The target is a bacterial XRE family transcriptional regulator, possibly a single domain of it.

Target sequence: MSKPNPIPIRLKEARKRANMTQKELGIRIGMDQSSASSRMNHYEKDRHTPDVQTLQRMADELGVPLNYFFCENTESAELACLISRLSTEEKQKLIEQLNK

Starting nanobody, numbered sequentially rather than by an antibody scheme: QVQLQESGGGLVQPGGSLRLSCAASGFTFDNYYDSWVRQAPGEGREWVSDINLKYGTTFYADSVKGRFTIARDNVKNTLYLLMDSLKSDDTAVYYCARSYGAGIVRSNFGEAHWGQGTQVTVSS

This is the structural model for those sequences.
Amino acid sequence: MSKPNPIPIRLKEARKRANMTQKELGIRIGMDQSSASSRMNHYEKDRHTPDVQTLQRMADELGVPLNYFFCENTESAELACLISRLSTEEKQKLIEQLNK
Amino acid sequence: QVQLQESGGGLVQPGGSLRLSCAASGFTFDNYYDSWVRQAPGEGREWVSDINLKYGTTFYADSVKGRFTIARDNVKNTLYLLMDSLKSDDTAVYYCARSYGAGIVRSNFGEAHWGQGTQVTVSS
């Protein structure tokens, strides 16, 4: 009955959109070249869960907000990305619209 | 606090070379990326290249790979883009940026520090 961990799916999705291999992303976040591919694969296979600091570094490299990795479905993930690009004023207008 | 200023743009013939500079002032962090991004008339911003300040690792867009070289002088706190074999498609305003990761600049997401831009025009 437990919900699936969304992090592996969101990570793979964002990585492929960025046209990065597991090795490249690992190197970009500071992993050693000899282990980057295997360590990233463990994250995408849900063998290990990255800590928040590591998720933030991956978010920065992949161009997604941190909360993207916690979105349970694709629609919520796309909304997180779109909302993250809004100005403070635009976000406030959106909050007002949705509270109608 | 962090200020970035590009220079070195200009008019050049196809096949020519140009060196862009980006002088940075303020605090330098180990984990920052310095990036070059360009914007052609009527188009969105296109990421060109970046370099990690801590590791020195460089990355290039496919459109410039083999022709452009990103480099950094840590003593002068200056970022360079050496452009060879220039084409008309390289005509754009070139910006430098500093961020925690490449995706912030590529996606115009999150906080980055941007320069004002320098015009590069490649015309026959």
């Amino acid at each position: 009955m437990s919900k699936p961990n969304p992090i592996p799916i969101r990570l793979k999705e964002a990585r492929k959109r960025a046209n990065m291999t597991q090795k490249e992303l690992g190197i970009r976040i500071g992993m050693d070249q000899s282990s980057a591919s295997s360590r990233m694969n463990h994250y995408e296979k849900d063998r290990h869960t990255p800590d928040v600091q590591t998720l933030q570094r991956m978010a920065d490299e992949l161009g997604v907000p941190l909360n993207y990795f916690f979105c349970e479905n694709t629609e919520s993930a796309e909304l997180a990305c779109l909302i993250s690009r809004l100005s403070t004023e635009e976000k406030q207008k959106l909050i007002e619209q949705l509270n109608k | 606090q962090v200020q970035l200023q590009e220079s070195g743009g200009g008019l050049v013939q196809p096949g020519g070379s140009l060196r862009l500079s980006c002088a940075a002032s303020g605090f330098t962090f180990d984990n920052y990326y310095d990036s070059w991004v360009r914007q052609a008339p009527g188009e969105g911003r296109e990421w060109v290249s970046d370099i990690n300040l801590k590791y020195g690792t460089t990355f290039y867009a496919d459109s410039v790979k083999g022709r452009f070289t990103i480099a950094r002088d840590n003593v002068k706190n200056t970022l360079y883009l050496l452009m060879d074999s220039l084409k008309s498609d390289d005509t754009a305003v070139y910006y430098c940026a500093r961020s925690y990761g490449a995706g912030i600049v590529r996606s115009n997401f999150g906080e980055a520090h941007w320069g004002q831009g320098t015009q590069v025009t490649v015309s026959s």

All structures and binding outcomes here are computed predictions, and none comes from an assay.

What is the expected affinity change for F109->Y, at a binder CDR3 residue that only grazes target G63?

None to speak of. Y109 makes no lasting contact with the target, so its added hydroxyl probably has little to contribute. The starting design remains the current lead.

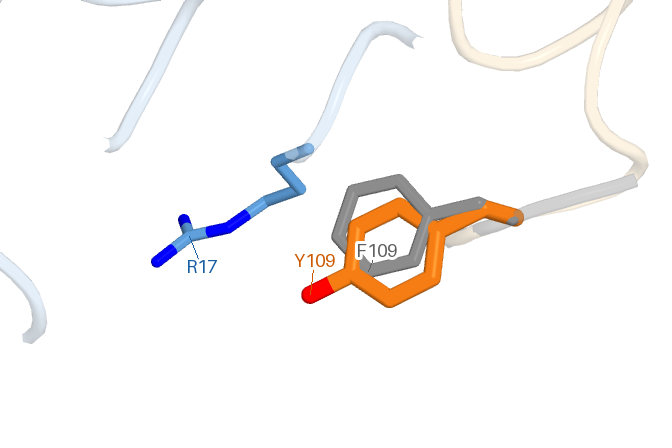
F109->Y near target R17, with the old side chain in gray, the new one in orange and target residues in blue. These views use one predicted model apiece and draw its polar contacts as dashes; the text goes by what most predictions agree on, which may be fewer bonds.

Binder Y33, in CDR1, rests against target E61 and hydrogen-bonds to it, while G101, in CDR3, brushes target D60 and E61. How would you characterise the effect of Y33->V/G101->S?

Very favourable: predicted binding improves greatly, and this variant becomes the current lead. V33 has no steady contact, but S101 hydrogen-bonds to the target backbone at D60, E61 and G63, and binder R106 now lies against target A18. A small hydroxyl plausibly suits the exposed backbone where a target helix ends, though the effects of the two mutations cannot be separated.

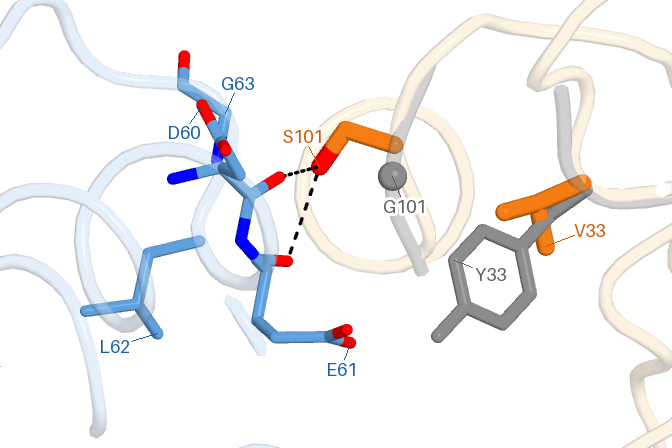
Y33->V/G101->S with target D60, E61, L62 and G63.

In CDR3, binder R106 hydrogen-bonds to the backbone of target A18 and N19, leans on A18 and M20, and forms a salt bridge with E24, despite the like charge of nearby R28. Binder G110 skims target R85. Is R106->N/G110->E expected to keep, gain or lose binding?

It is likely to lose binding. N106 only grazes target N19, and E110 finds no stable partner. The binder shifts, pairing its K54 with target D60 but losing the S101 bonds to D60 and G63. Loss of arginine's reach and charge is a plausible cause, though G110->E may contribute.

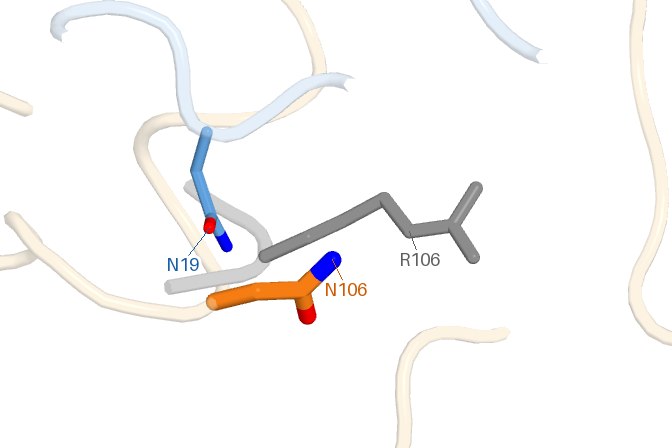
R106->N with target N19.

In the current lead, CDR3 residue S107 sits against target R17, and F109 against target C81 and R85. What would you expect from S107->P/F109->Y?

Expect weaker binding. P107 loses steady contact, and Y109 moves to target R17. In the altered pose, binder K54 and Y55 reach target D60 and R57, while S101 gives up its bonds to D60 and G63. Proline may distort the loop, but F109->Y was neutral only before that position engaged the target, so either could matter.

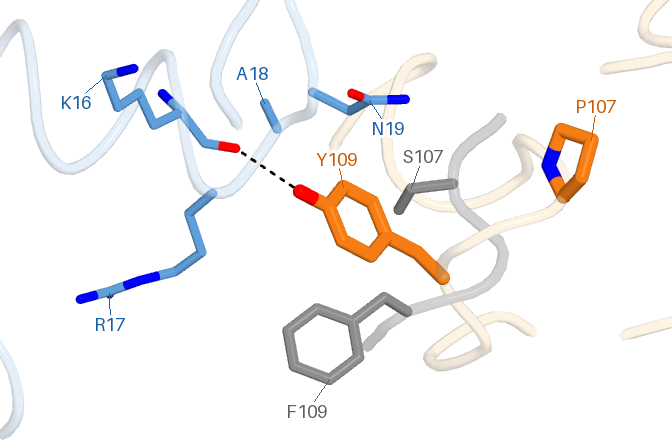
S107->P/F109->Y with target K16, R17, A18 and N19.

Binder I104, in CDR3, nestles against target G63. Does I104->P push affinity up or down?

Down, by prediction. P104 meets target A18 instead, and the binder moves. Its N52 and K54 gain contacts with target E61 and D60, but S101 loses its backbone bonds to those residues and F59 leaves target I27. Proline's small, rigid ring may be a poor substitute for a larger hydrophobic side chain.

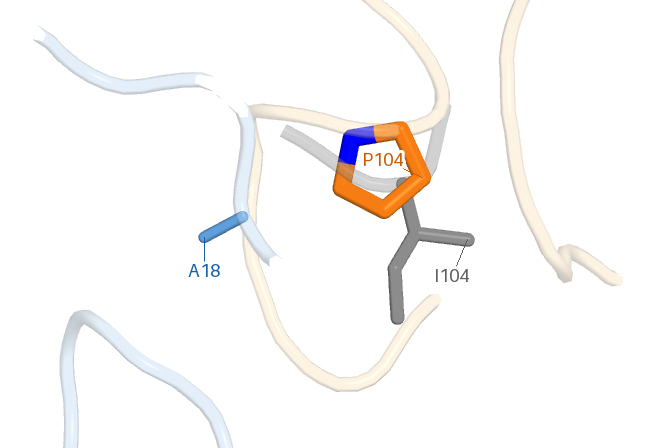
I104->P with target A18.

Binder D50, in CDR2, forms a salt bridge with target R28, and E111, in CDR3, lightly touches target R85. What is the expected affinity change for D50->F/E111->D?

A large decrease. No reliable bound arrangement emerges, so there are no new contacts to inspect. Phenylalanine cannot replace the charge that pairs with R28, making it the likelier culprit, although it is not tested alone.

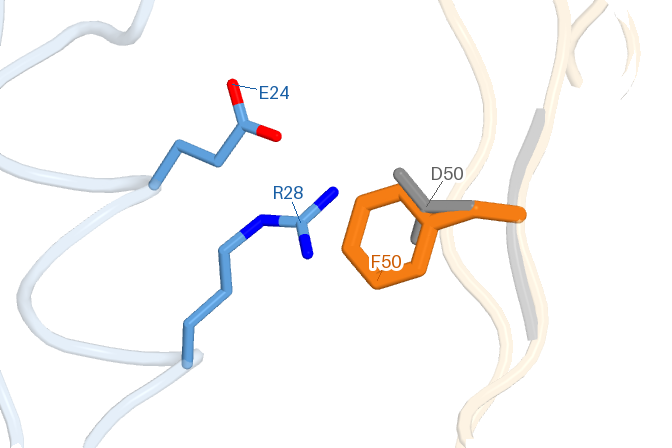
D50->F overlaid on the earlier pose, with target E24 and R28.

Binder S101 hydrogen-bonds to the backbone of target D60, E61 and G63. How would you characterise the effect of S101->P?

Very unfavourable: predicted binding suffers greatly. P101 merely rests on G63, and the binder slides, losing the backbone bond from its G103 to target E61 and the R106 bond to target A18. New contacts with target D60 and R57 apparently fail to compensate. Proline has neither a hydroxyl nor a backbone NH, which probably leaves this helix end without a donor.

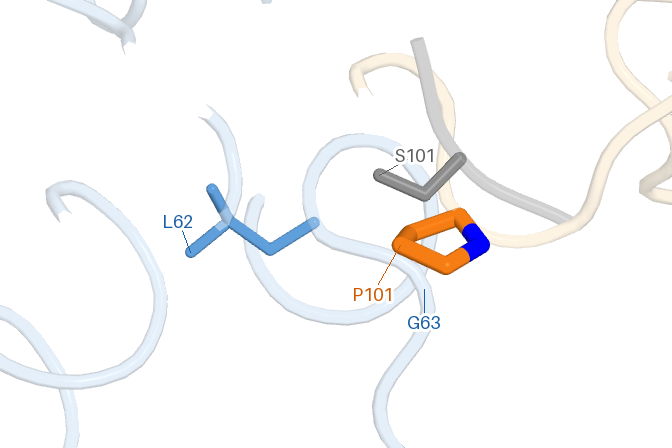
S101->P with target L62 and G63.

Binder D50 pairs with target R28, and binder S107 lies against target R17. Is D50->F/S107->P expected to keep, gain or lose binding?

It is likely to lose a great deal, and the binder cannot be placed with confidence. Both variants carrying D50->F fare this way, which strengthens the inference that the R28 salt bridge matters, though the proline may add its own cost.

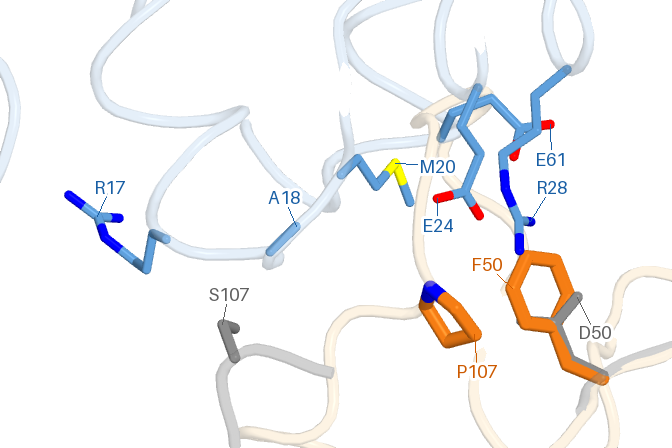
D50->F/S107->P overlaid on the earlier pose, with target residues including R17, E24 and R28.

Binder G103, in CDR3, shares a backbone-to-backbone hydrogen bond with target E61. What would you expect from G103->D?

Expect much weaker binding. The prediction settles on no trustworthy complex. Glycine probably lets the two backbones approach closely, whereas aspartate adds bulk and a negative charge beside the acidic E61.

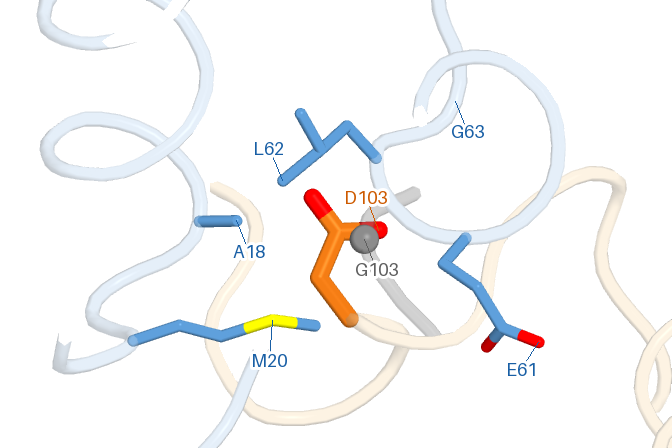
G103->D with target A18, M20, E61, L62 and G63.

Binder F59, in CDR2, covers target I27 and R28, while R106 engages target A18, N19, M20 and E24. Does F59->D/R106->H push affinity up or down?

Far down, as modelled, with no dependable pose. Aspartate lacks the ring's nonpolar surface, and histidine is shorter than arginine and mostly uncharged. Either loss could account for the result.

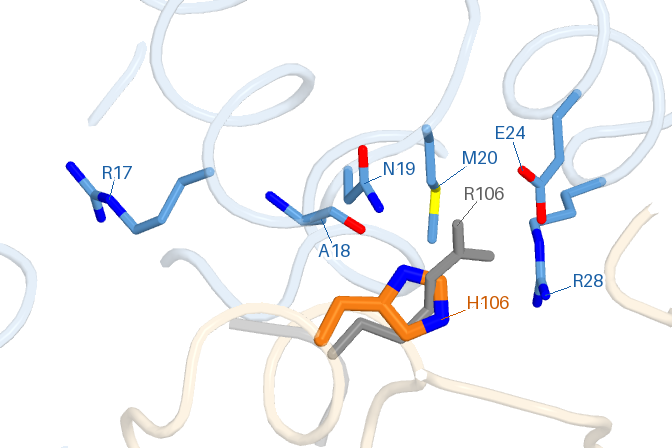
R106->H overlaid on the earlier pose, with target residues including A18, N19, M20 and E24.

Binder Y100, in CDR3, just reaches target D60, beside the S101 bonds to the target backbone. What is the expected affinity change for Y100->R/S101->F?

A large decrease. R100 holds no steady contact, and F101 leans on D60 without the serine's hydrogen bonds. Binder I104 and R106 also lose their packing against target G63 and A18. A bulky ring at 101 may prop the loop away, though the share due to Y100->R is unknown.

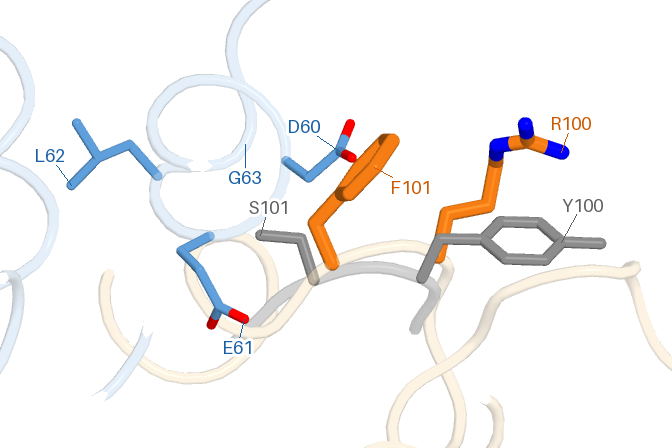
Y100->R/S101->F with target D60, E61, L62 and G63.

Binder S101 bonds to the backbone of target D60, E61 and G63, while G110 has only a glancing contact with target R85. How would you characterise S101->R/G110->E?

Very unfavourable: computed binding falls sharply. R101 lies along D60 and E61 but forms no salt bridge, and E110 has no lasting partner. Binder I104 and S107 come away from target G63 and R17. This acidic patch seems to reward backbone hydrogen bonding more than an opposite charge at 101, although G110->E clouds the comparison.

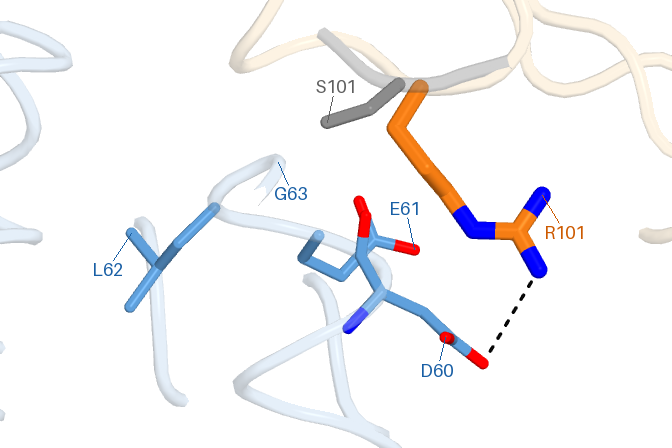
S101->R with target D60, E61, L62 and G63.

Binder R106 spans target A18 to M20 and pairs with E24, but also sits near the positive target R28. Is R106->D expected to keep, gain or lose binding?

It is likely to lose heavily, and no convincing complex is predicted. This single mutation shows that the position matters in its own right. Aspartate is probably too short to keep the arginine's contacts and may repel E24, outweighing any relief near R28.

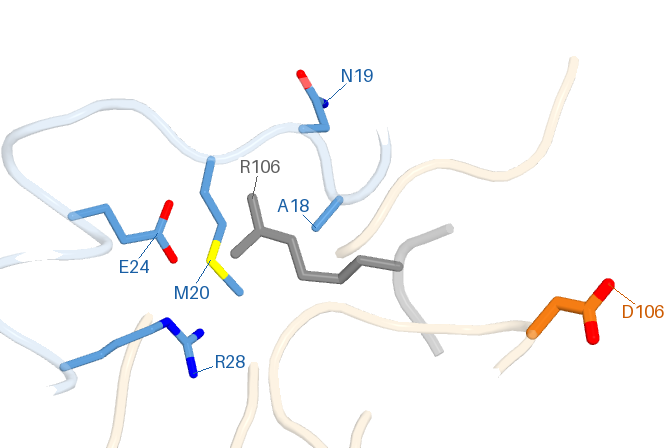
R106->D overlaid on the earlier pose, with target A18, N19, M20, E24 and R28.

Binder G103 bonds through its backbone to target E61, and F109 rests on target C81 and R85. What would you expect from G103->A/F109->P?

Expect weaker binding. A103 touches target A18, and P109 has no stable contact. The binder repositions, with K54 and Y55 engaging target D60, while S101 loses its bond to D60 and R106 its bond to target A18. Even a methyl group may crowd position 103, but removing the ring at 109 could also be responsible.

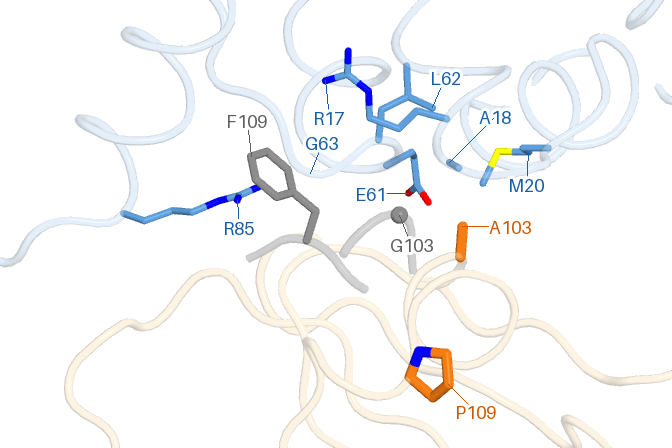
G103->A/F109->P with target residues including A18, E61 and R85.

Binder G103 lies backbone to backbone with target E61. Does G103->E push affinity up or down?

Far down, by prediction, and the binder finds no reliable placement. Glutamate's extra length brings no rescue compared with aspartate, consistent with a tight spot that tolerates bulk or negative charge poorly.

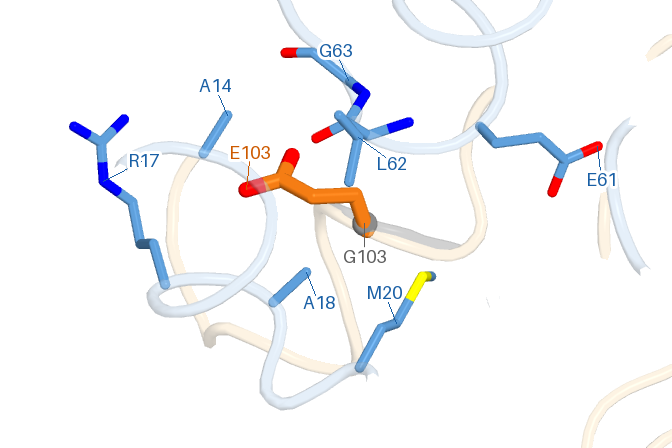
G103->E overlaid on the earlier pose, with target residues including A18, M20, E61 and L62.

Binder F59 lies over target I27 and R28, and A102, in CDR3, brushes target M20, R28 and E61. What is the expected affinity change for F59->Q/A102->R?

A large decrease, with the pose too uncertain to read. Glutamine gives up the aromatic surface, while arginine at 102 may crowd the interface and repel R28. This round cannot tell those explanations apart.

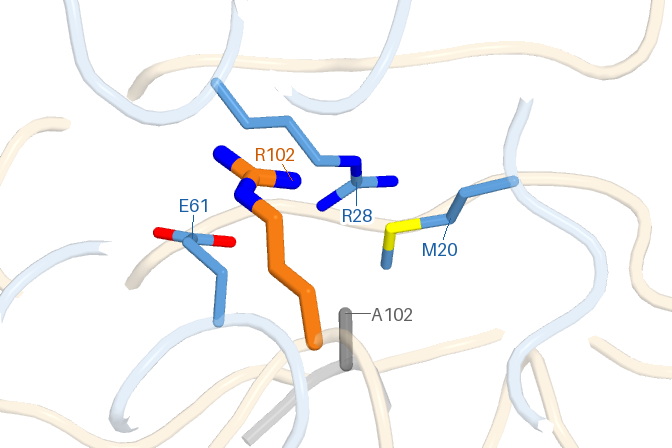
A102->R overlaid on the earlier pose, with target M20, R28 and E61.

Binder S101 holds the target backbone at D60, E61 and G63, while R106 holds it at A18 and N19 and pairs with E24. How would you characterise S101->T/R106->L?

Very unfavourable: modelled binding suffers badly. The pose changes, leaving T101 against target A18 and L62 and L106 against target N19, without the former polar bonds. Binder N31, N52 and K54 gain contacts, but G103 loses its bond to E61. Leucine cannot pair with E24, and threonine's methyl may misalign its hydroxyl, so both mutations are suspects.

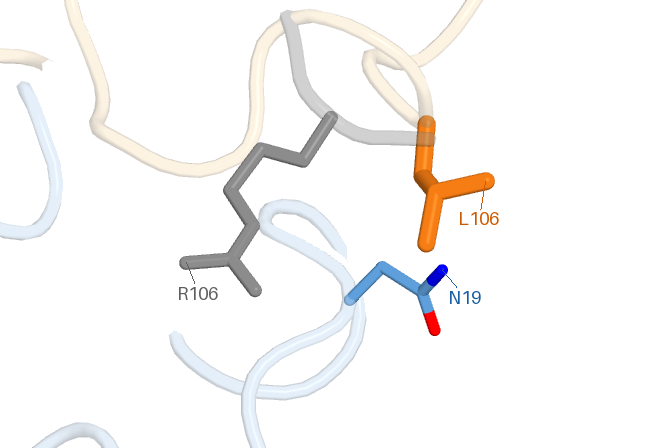
R106->L with target N19.

Binder I104 sits against target G63. Is I104->F expected to keep, gain or lose binding?

It is likely to gain binding, and this variant becomes the current lead. F104 settles against target R17 and A18 as the pose shifts. Binder N31 and N52 gain hydrogen bonds to target D60 and E61, and K54 meets D60, while F59 leaves target I27 and S101 loses its bonds to D60 and G63. A similar shift accompanies the poorer I104->P variant, so the benefit probably comes from the broad ring fitting this helix surface rather than from the movement alone.

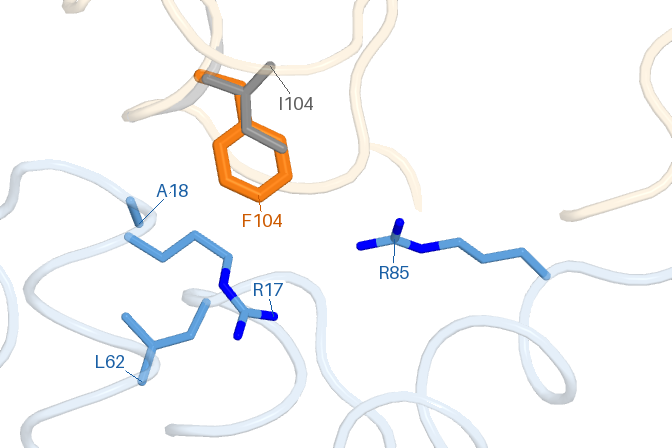
I104->F with target R17, A18, L62 and R85.

In the current lead, binder F59 rests on target R28, and E111 forms a salt bridge with target R85. What would you expect from F59->N/E111->D?

Expect much weaker binding. N59 scarcely reaches R28, and D111 has no steady contact. Both replacements are smaller and probably fall short of their partners, though neither is isolated. The current lead stands.

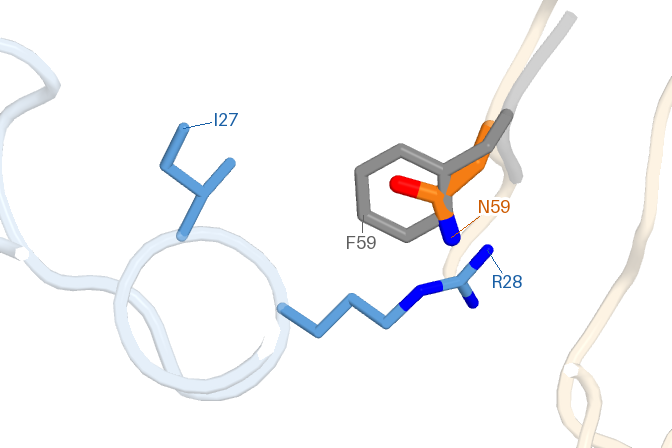
F59->N with target I27 and R28.

The best design overall carries Y33->V/G101->S/I104->F. It is predicted to bind far better than the start, with moderate confidence in its modelled interface.

Its sequence: QVQLQESGGGLVQPGGSLRLSCAASGFTFDNYVDSWVRQAPGEGREWVSDINLKYGTTFYADSVKGRFTIARDNVKNTLYLLMDSLKSDDTAVYYCARSYSAGFVRSNFGEAHWGQGTQVTVSS

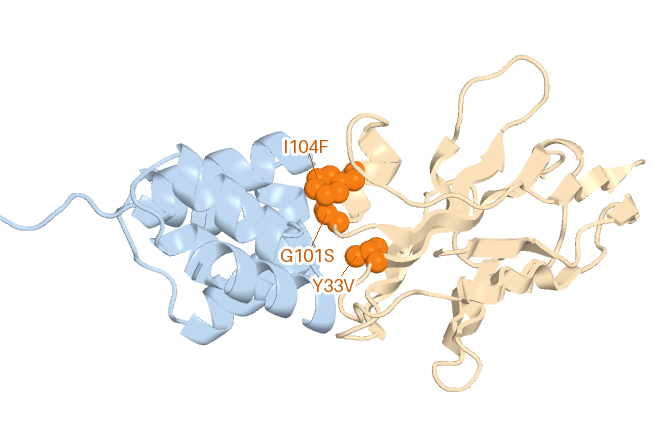
The whole final complex, with the target in pale blue, the binder in pale orange and the side chains of Y33->V/G101->S/I104->F as orange spheres.

The predictions favour a binder that engages both the target's helix end at D60 to G63 and its stretch from R17 to R28. At binder position 101 they favour serine, a small donor that bonds to the target backbone, although its gain appears only alongside V33. At 104 they favour an aromatic ring against target R17 and A18, and at 106 a long, positive arginine that reaches target E24. Paired mutations suggest keeping acidic D50 and aromatic F59 against target R28, and perhaps glutamate at 111 for target R85. Binder N31, N52, K54 and Y55 add polar contacts around target D60 and E61 in the best design, but are never varied.

The predictions disfavour acidic residues at binder positions 103 and 106, and proline at 101 or 104. Glycine remains the safest choice at 103. With less certainty, because the mutations come in pairs, they also argue against proline at 107 or 109, bulky side chains at 101 or 102, and polar replacements for the ring at 59.